# Designing a minibinder against SecB

The target is the preprotein translocase subunit SecB from Roseburia intestinalis, possibly a single domain of it.

Target sequence: MNVTCADMAVVEVKFSRNIEFNSDQETEVSVKVEPVYGINENPEAENSRLMLSFTAGEEENKNNPFFCKIVIAGIYEWNGASAEDAEKEIMTTGIKQLMSFVTAYFHDLTLKSGLQPVILPPMEFDDVQ

Starting binder sequence: SLKEKLKEYQEKNGGELKVVVLKKDGKAIRVKILYSKNLEKMLKRVERYRKEGFEVYLDGEEV

Folding the sequences together gives this model.
């Protein structure tokens, strides 16, 4: 399957450091990733858009060292595949591709804000039956 | 051992422990970033997450 990311755009970045955070406490920062697939209304089209919303932490949670939101959009093109097969690949491999950029952004934001930088691992999506 | 790796990390990082746990859950990826200065508490939390099927990472390296 020949699905490629033809373009990428960062739609939103928000980062807020909690300067009152005390690392002596046990805490955890939850990460949420929400993909939204944009179906092309033209059935003959061989392109689509994937929007990925990434959040880390809760905006007013004093027990989190930061809050981060990153929204990124990817434009995908394919060749010699059905739109259905392309969507399946985009919703697994495409999400992985967008996450690699989000991971780099997130790492950089934590580093530049003066926190111990956070390195998220590569993430793999499979369609699980 | 996981305890030895966490202790080594803690010593290199000024007594702080930062662990990422990750599990695929259908379309979603469940990720948590765990913070502690207490080795035994962190070890207990990490072992619980691992038992629940989470992968465990120290600065991007799976442990």
């Amino acid at each position: 399957m020949n699905v490629t990311c033809a373009d990428m755009a960062v739609v939103e970045v928000k980062f807020s450091r909690n300067i009152e955070f005390n690392s002596d406490q046990e805490t955890e920062v939850s990460v949420k990733v929400e993909p939204v697939y944009g179906i092309n209304e033209n059935p003959e089209a061989e392109n689509s858009r994937l929007m990925l919303s990434f959040t880390a932490g809760e905006e007013e949670n004093k027990n989190n060292p930061f809050f981060c939101k990153i929204v990124i959009a990817g434009i995908y093109e394919w060749n010699g595949a059905s739109a259905e097969d392309a969507e399946k690949e985009i919703m697994t491999t495409g999400i992985k591709q967008l996450m690699s950029f989000v991971t780099a952004y997130f790492h950089d934001l934590t580093l530049k804000s003066g926190l111990q930088p956070v390195i998220l691992p590569p993430m793999e999506f499979d369609d699980v039956q | 051992s996981l305890k030895e790796k966490l202790k080594e990390y803690q010593e290199k990082n000024g007594g702080e422990l930062k662990v990422v746990v990750l599990k695929k859950d259908g379309k979603a990826i469940r990720v948590k970033i765990l913070y502690s200065k207490n080795l035994e508490k962190m070890l207990k939390r990490v072992e619980r997450y691992r038992k629940e099927g989470f992968e465990v990472y120290l600065d991007g390296e799976e442990v």

All structures and binding effects here are computed, and only experiments could confirm them.

## Isoleucine 29 to tryptophan

The binder's Ile29, on its second strand, rests against the target's Met123 and Phe125. For the swap to tryptophan, the model expects binding to rise. Trp29 keeps those contacts and adds a hydrogen bond to the backbone of target Glu124, probably because indole offers both a broad greasy face and a donor. This mutant becomes the running best.

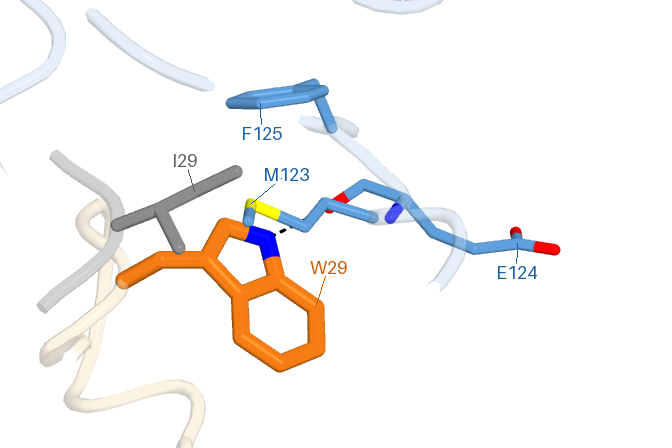
Isoleucine 29 to tryptophan beside target Met123, Glu124 and Phe125, with the old side chain gray, the new one orange and target residues blue. Throughout, dashed lines are the polar contacts of just the one model drawn; the discussion ignores those that don't recur across predictions.

## Tryptophan 29 to methionine, tyrosine 57 to leucine

Binder Trp29 holds the contacts just described, and Tyr57, on the third strand, leans on target Pro121. With both swaps, the binder is predicted to bind much more loosely. Leu57 still reaches Pro121, but Met29 retains only Phe125. Losing the indole is a plausible cause, though the swaps are not separated. Both are dropped.

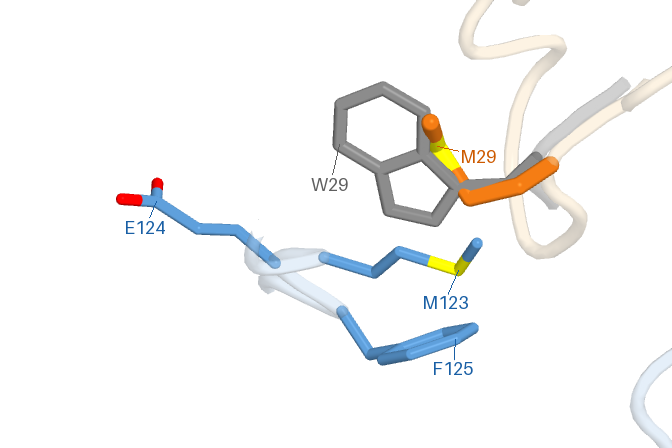
Tryptophan 29 to methionine, with target Met123, Glu124 and Phe125.

## Leucine 22 to phenylalanine

Leu22, on the binder's first strand, touches target Pro121 and Met123. Phenylalanine here is predicted to make it bind worse. Phe22 loses Met123, and binder Lys24 and Trp29 lose their hydrogen bonds to the target's Glu124 backbone. The rigid ring may disturb its neighbors, and Leu22 stays.

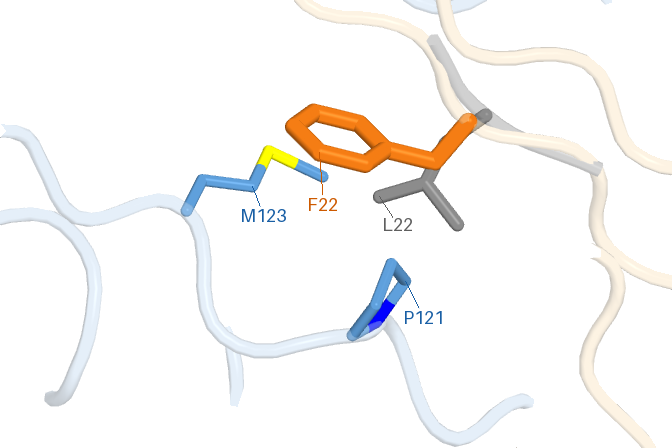
Leucine 22 to phenylalanine, with target Pro121 and Met123.

## Lysine 18 to arginine, lysine 37 to arginine, lysine 41 to proline

Binder Lys18 contacts target Gln116 and the Pro117 backbone. Lys37, in a loop, meets target Ser23 and forms a salt bridge with Asp24, while helical Lys41 only grazes target Glu26. In the model, these swaps seem not to matter for binding. Arg18 and Pro41 repeat the old contacts, and Arg37 stays on Ser23 without the salt bridge. Small effects may cancel, and none of the swaps is kept.

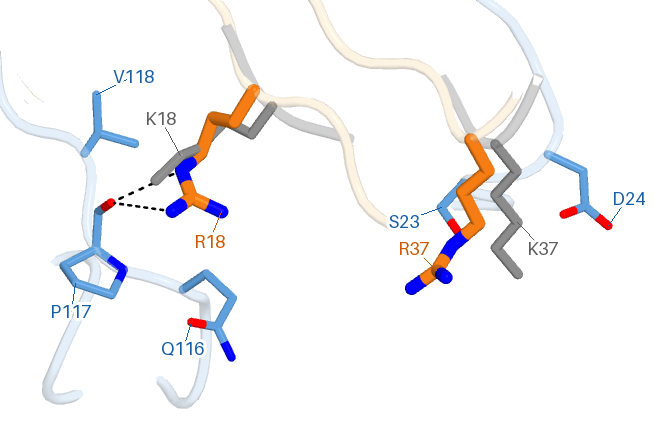
Lysines 18 and 37 to arginine, with target Ser23, Asp24, Gln116 and Pro117.

## Arginine 45 to phenylalanine

Arg45, on the binder's second helix, forms salt bridges with target Glu26 and Glu28. Judged against the running best, the predicted effect of phenylalanine is neutral. Its ring lies across Glu26, Thr27 and Glu28, so packing may compensate for the lost charge pairing. Arg45 remains.

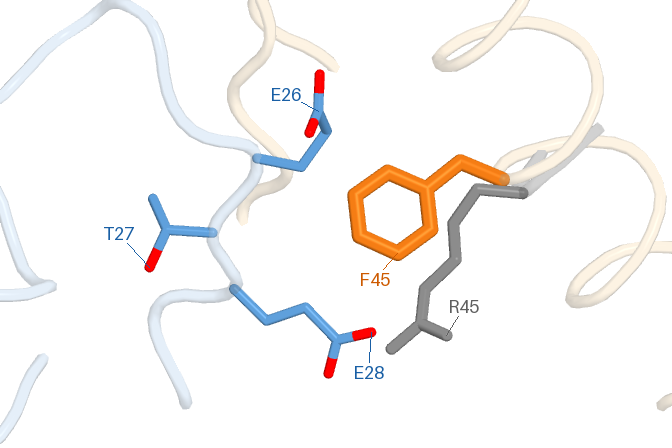
Arginine 45 to phenylalanine, with target Glu26, Thr27 and Glu28.

## Glutamate 16 to aspartate, tyrosine 35 to lysine

The binder's loop residue Glu16 hydrogen-bonds to target Gln116. Tyr35, on the second strand, pairs backbones with target Thr27 and packs against Val29 and Pro65. The model expects binding to fall sharply and cannot place this mutant reliably. Putting a charge on a largely nonpolar patch is a likely problem, although Asp16 may contribute. Neither swap is kept.

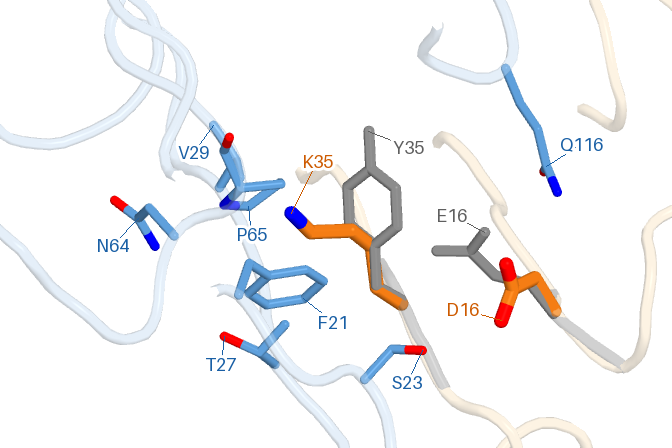
Tyrosine 35 to lysine and glutamate 16 to aspartate, laid onto the earlier pose, with target Thr27, Val29, Pro65 and Gln116.

## Leucine 22 to methionine, lysine 37 to arginine

Binder Leu22 sits on target Pro121 and Met123, and Lys37 engages target Ser23 and Asp24. With these swaps, the binder is predicted to bind more tightly. Flexible Met22 keeps both partners, unlike phenylalanine. Arg37 hydrogen-bonds to Ser23 and lies against Asp24 with the salt bridge intact. Either could be responsible, and both enter the running best.

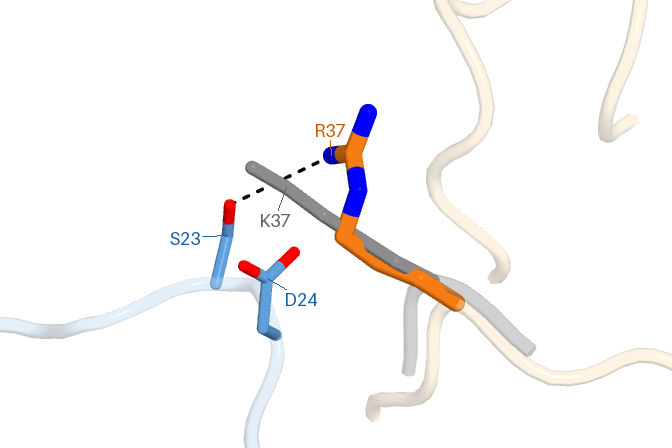
Lysine 37 to arginine, with target Ser23 and Asp24.

## Serine 36 to asparagine, arginine 45 to tyrosine

Binder Ser36 hydrogen-bonds to target Glu26, while Arg45 pairs with that glutamate's charge and bonds to the target's Thr27 backbone. The swaps are predicted to make the binder bind worse. Asn36 and Tyr45 merely pack against Glu26, although Tyr45 hydrogen-bonds to target Glu28. Stripping Glu26 of these polar partners together may explain the loss. The running best stands.

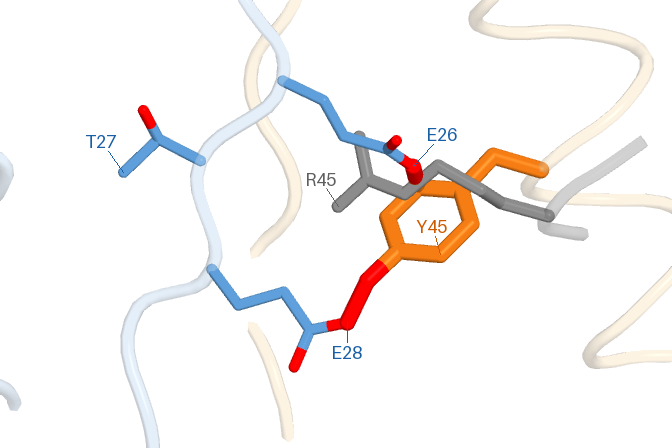
Arginine 45 to tyrosine, with target Glu26, Thr27 and Glu28.

## Arginine 37 to asparagine, asparagine 38 to methionine

In the binder's loop, Arg37 holds target Ser23 and Asp24, and Asn38 just brushes target Glu26. In the prediction, this pair seems to hurt binding. Asn37 hydrogen-bonds to Ser23 and Asp24 but cannot form a salt bridge, and Met38 finds no lasting partner. The missing positive charge is a reasonable suspect. Both swaps are discarded.

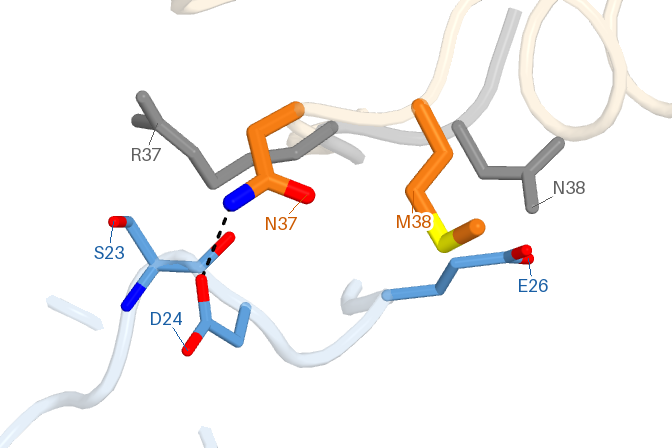
Arginine 37 to asparagine and asparagine 38 to methionine, with target Ser23, Asp24 and Glu26.

## Valine 20 to glutamate

Val20, on the binder's first strand, touches target Leu120. The computed effect of glutamate on binding is neutral. Glu20 contacts target Val118 instead, perhaps using its methylene groups while its charge stays exposed to water. Val20 is retained.

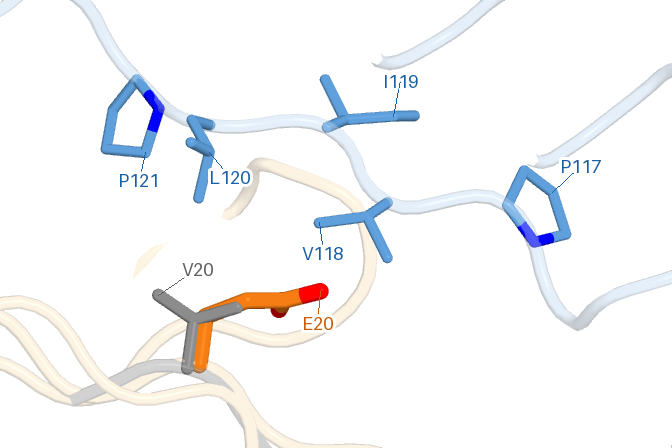
Valine 20 to glutamate, with target Val118 and Leu120.

## Isoleucine 33 to asparagine, arginine 45 to tyrosine

Binder Ile33 pairs backbones with target Val29 and nestles among the target's Val29, Val31, Phe106 and Val118. Arg45 binds target Glu26 and Thr27. The model expects binding to fall steeply, with no trustworthy arrangement of the complex. Burying a polar amide in this hydrophobic cluster is probably costly, although Tyr45 also appeared in an earlier weakened mutant. Neither is adopted.

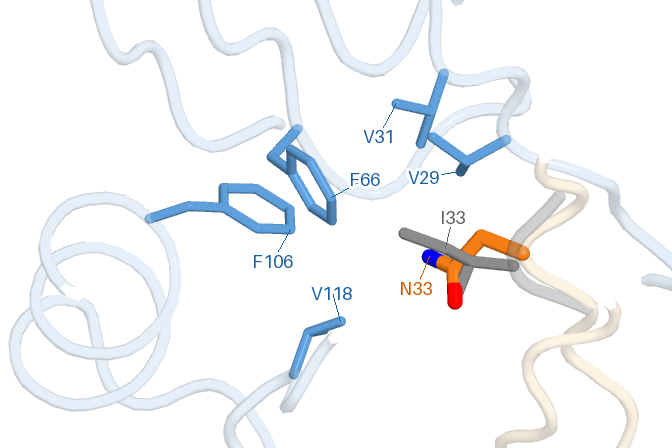
Isoleucine 33 to asparagine, laid onto the earlier pose, with target Val29, Val31, Phe106 and Val118.

## Alanine 28 to lysine, lysine 32 to histidine

On the binder's second strand, Ala28 has no regular target partner, while Lys32 forms a salt bridge with target Glu28 and a hydrogen bond with Ser30. With both swaps, the binder is expected to bind more tightly. His32 hydrogen-bonds to both residues, and its compact ring may suit their spacing. Lys28 makes no steady contact, but an indirect contribution remains possible. Both join the running best.

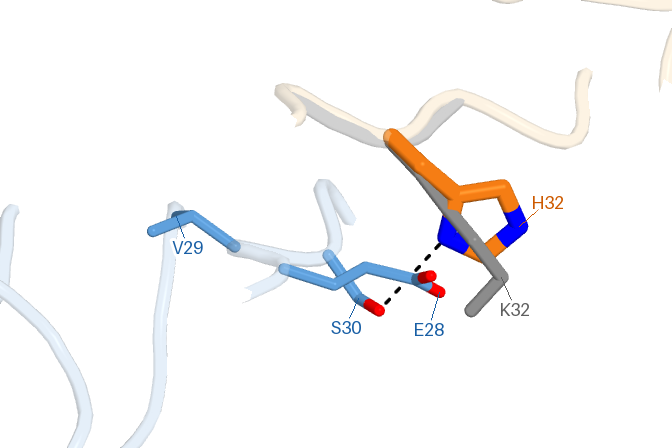
Lysine 32 to histidine, with target Glu28 and Ser30.

## Tyrosine 35 to phenylalanine

Binder Tyr35 lies against target Thr27, Val29 and Pro65. Phenylalanine is predicted to make the binder bind no differently. Phe35 preserves those contacts and the backbone pairing, and also reaches target Phe66. The ring apparently matters more than the hydroxyl. Tyr35 stays.

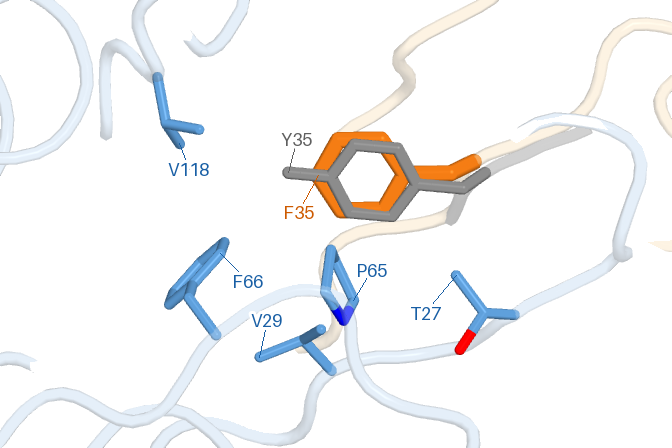
Tyrosine 35 to phenylalanine, with target Thr27, Val29, Pro65 and Phe66.

## Glutamate 16 to lysine, lysine 18 to glutamine, tyrosine 57 to phenylalanine

Binder Glu16 hydrogen-bonds to target Gln116, Lys18 contacts target Gln116, Val118 and the Pro117 backbone, and Tyr57 rests on target Pro121. In the model, these swaps seem to help binding. Yet Lys16 lets go of Gln116, Gln18 loses Val118, and Phe57 simply keeps Pro121, so the contacts do not explain the gain. All three are carried into the running best.

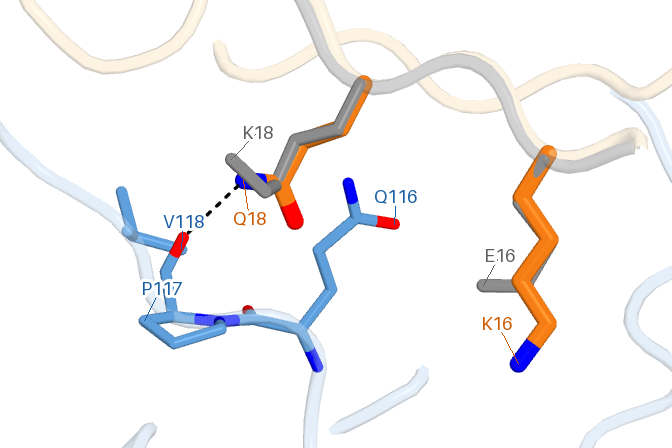
Lysine 18 to glutamine and glutamate 16 to lysine, with target Gln116, Pro117 and Val118.

## Lysine 41 to tyrosine, tyrosine 49 to glutamate

On the binder's second helix, Lys41 touches target Glu26 and Tyr49 hydrogen-bonds to target Glu28. The predicted effect on binding is neutral. Tyr41 still touches Glu26, but Glu49 disengages and binder Arg45 loses its bonds to target Glu26 and Thr27. These helix contacts therefore look secondary. The running best is unchanged.

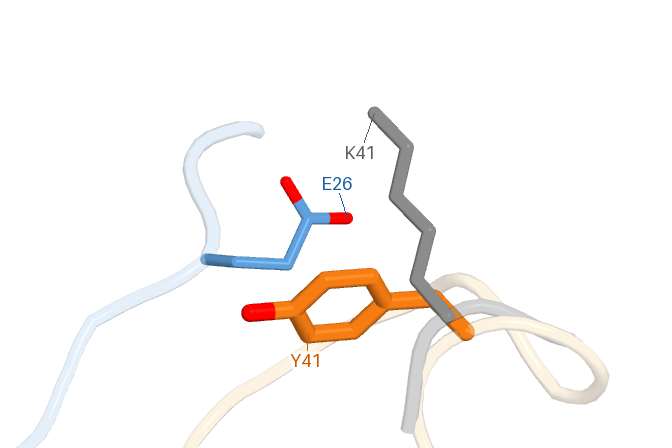
Lysine 41 to tyrosine, with target Glu26.

## Serine 36 to histidine, phenylalanine 57 to glutamate

Binder Ser36 hydrogen-bonds to target Glu26, and Phe57 packs against target Pro121. For this pair, the model expects binding to fall by a large margin. Both new residues keep their partners, and binder Lys41 slips off Glu26, which hardly explains so large a drop. Histidine may crowd the site, or glutamate may sit poorly against the nonpolar proline. Both are rejected.

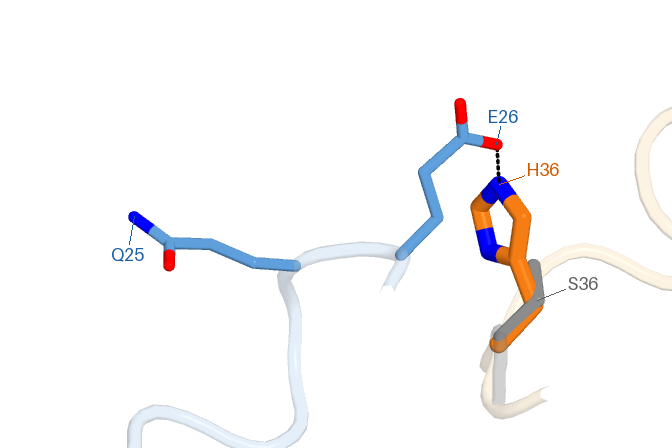
Serine 36 to histidine, with target Gln25 and Glu26.

## Valine 31 to isoleucine, aspartate 59 to glutamate

The binder's Val31 pairs backbones with the target's own Val31 and packs against it and Met123. Binder Asp59 skims target Gln116, Pro117 and Ile119. With these swaps, the binder is predicted to bind about as before. Ile31 reproduces valine's contacts and Glu59 remains marginal, suggesting room for these modest enlargements. Neither is kept.

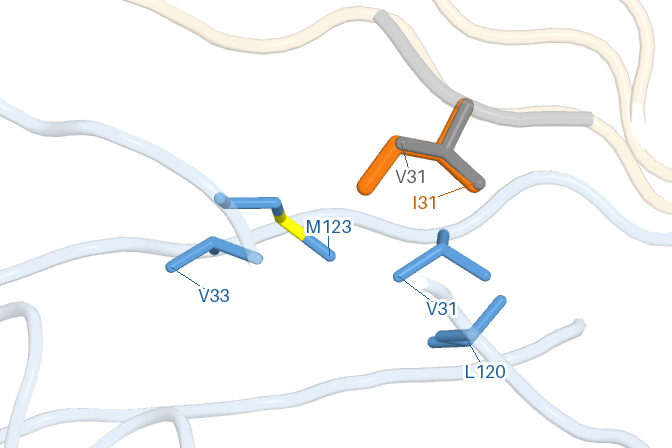
Valine 31 to isoleucine, with target Val31, Leu120 and Met123.

## Glutamine 18 to asparagine, aspartate 59 to leucine

Binder Gln18 meets target Gln116 and the Pro117 backbone, with Asp59 at the fringe of the same loop. These swaps are predicted to make the binder bind worse. Asn18 adds a hydrogen bond to Gln116, but binder Asn13 loses its own, and binder Val31 leaves target Met123. Leu59 scarcely reaches the target. A small shift in fit may be responsible, and both swaps are dropped.

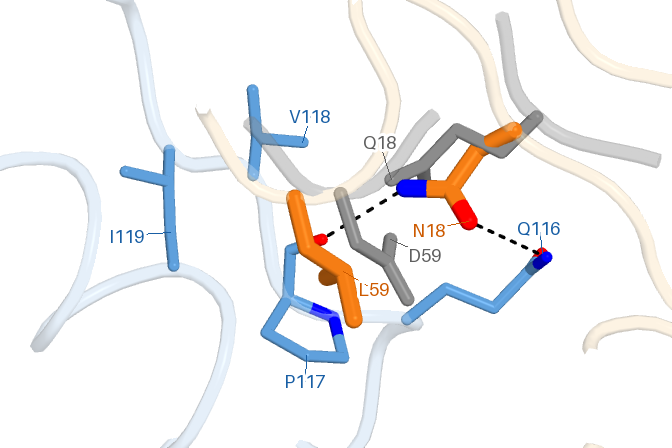
Glutamine 18 to asparagine and aspartate 59 to leucine, with target Gln116, Pro117 and Ile119.

## Valine 31 to isoleucine, histidine 32 to isoleucine, phenylalanine 57 to isoleucine

Binder Val31 contacts target Val31 and Met123, His32 hydrogen-bonds to target Glu28 and Ser30, and Phe57 covers target Pro121. In the model, the three isoleucines seem not to matter for binding. Ile31 and Ile57 keep the old contacts, while Ile32 only packs against Glu28. Isoleucine's preference for strands may offset the lost hydrogen bonds. The running best stays.

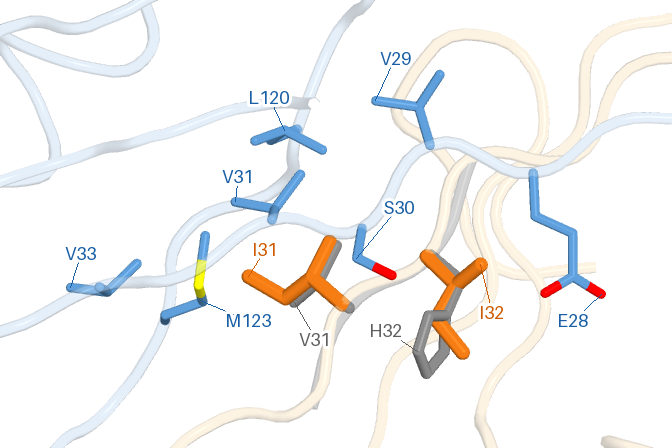
Valine 31 and histidine 32 to isoleucine, with target Glu28, Ser30, Val31 and Met123.

## The resulting design

The best design overall carries Lys16, Gln18, Met22, Lys28, Trp29, His32, Arg37 and Phe57. It is predicted to bind far better than the starting binder, with a confidently modelled interface.

Final binder sequence: SLKEKLKEYQEKNGGKLQVVVMKKDGKKWRVHILYSRNLEKMLKRVERYRKEGFEVFLDGEEV

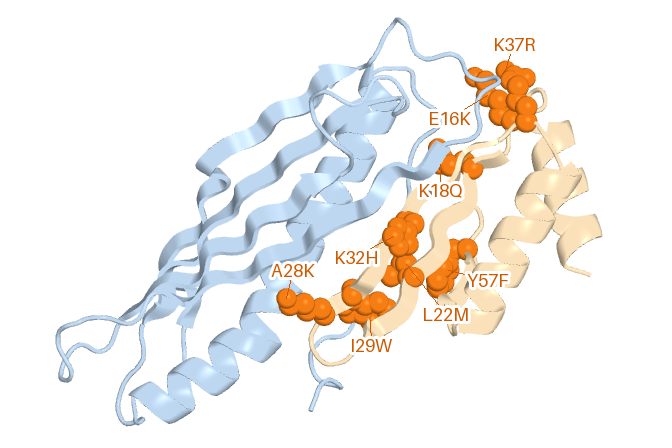
The whole final complex, with the target pale blue, the binder pale orange and side chains that differ from the start as orange spheres.

## What SecB wants from a binder

The predictions favor a binder strand that pairs through positions 31, 33 and 35 with the target's Val31, Val29 and Thr27. Those binder side chains are best kept hydrophobic: valine or isoleucine at 31, isoleucine at 33, and tyrosine or phenylalanine at 35.

Along target Pro121 to Phe125, the clearest single gain comes from binder Trp29. Methionine or leucine suits binder position 22, and phenylalanine or isoleucine suits 57. Toward the target's acidic stretch from Asp24 to Glu28, the predictions favor a positive residue at binder position 37 and serine at 36, while 20, 32, 41, 45 and 49 elsewhere on the interface tolerate some variety.

The predictions disfavor phenylalanine at binder position 22. They also warn against asparagine at 33, lysine at 35, methionine at 29, glutamate at 57 and larger residues at 36, although each of these appears only alongside another swap.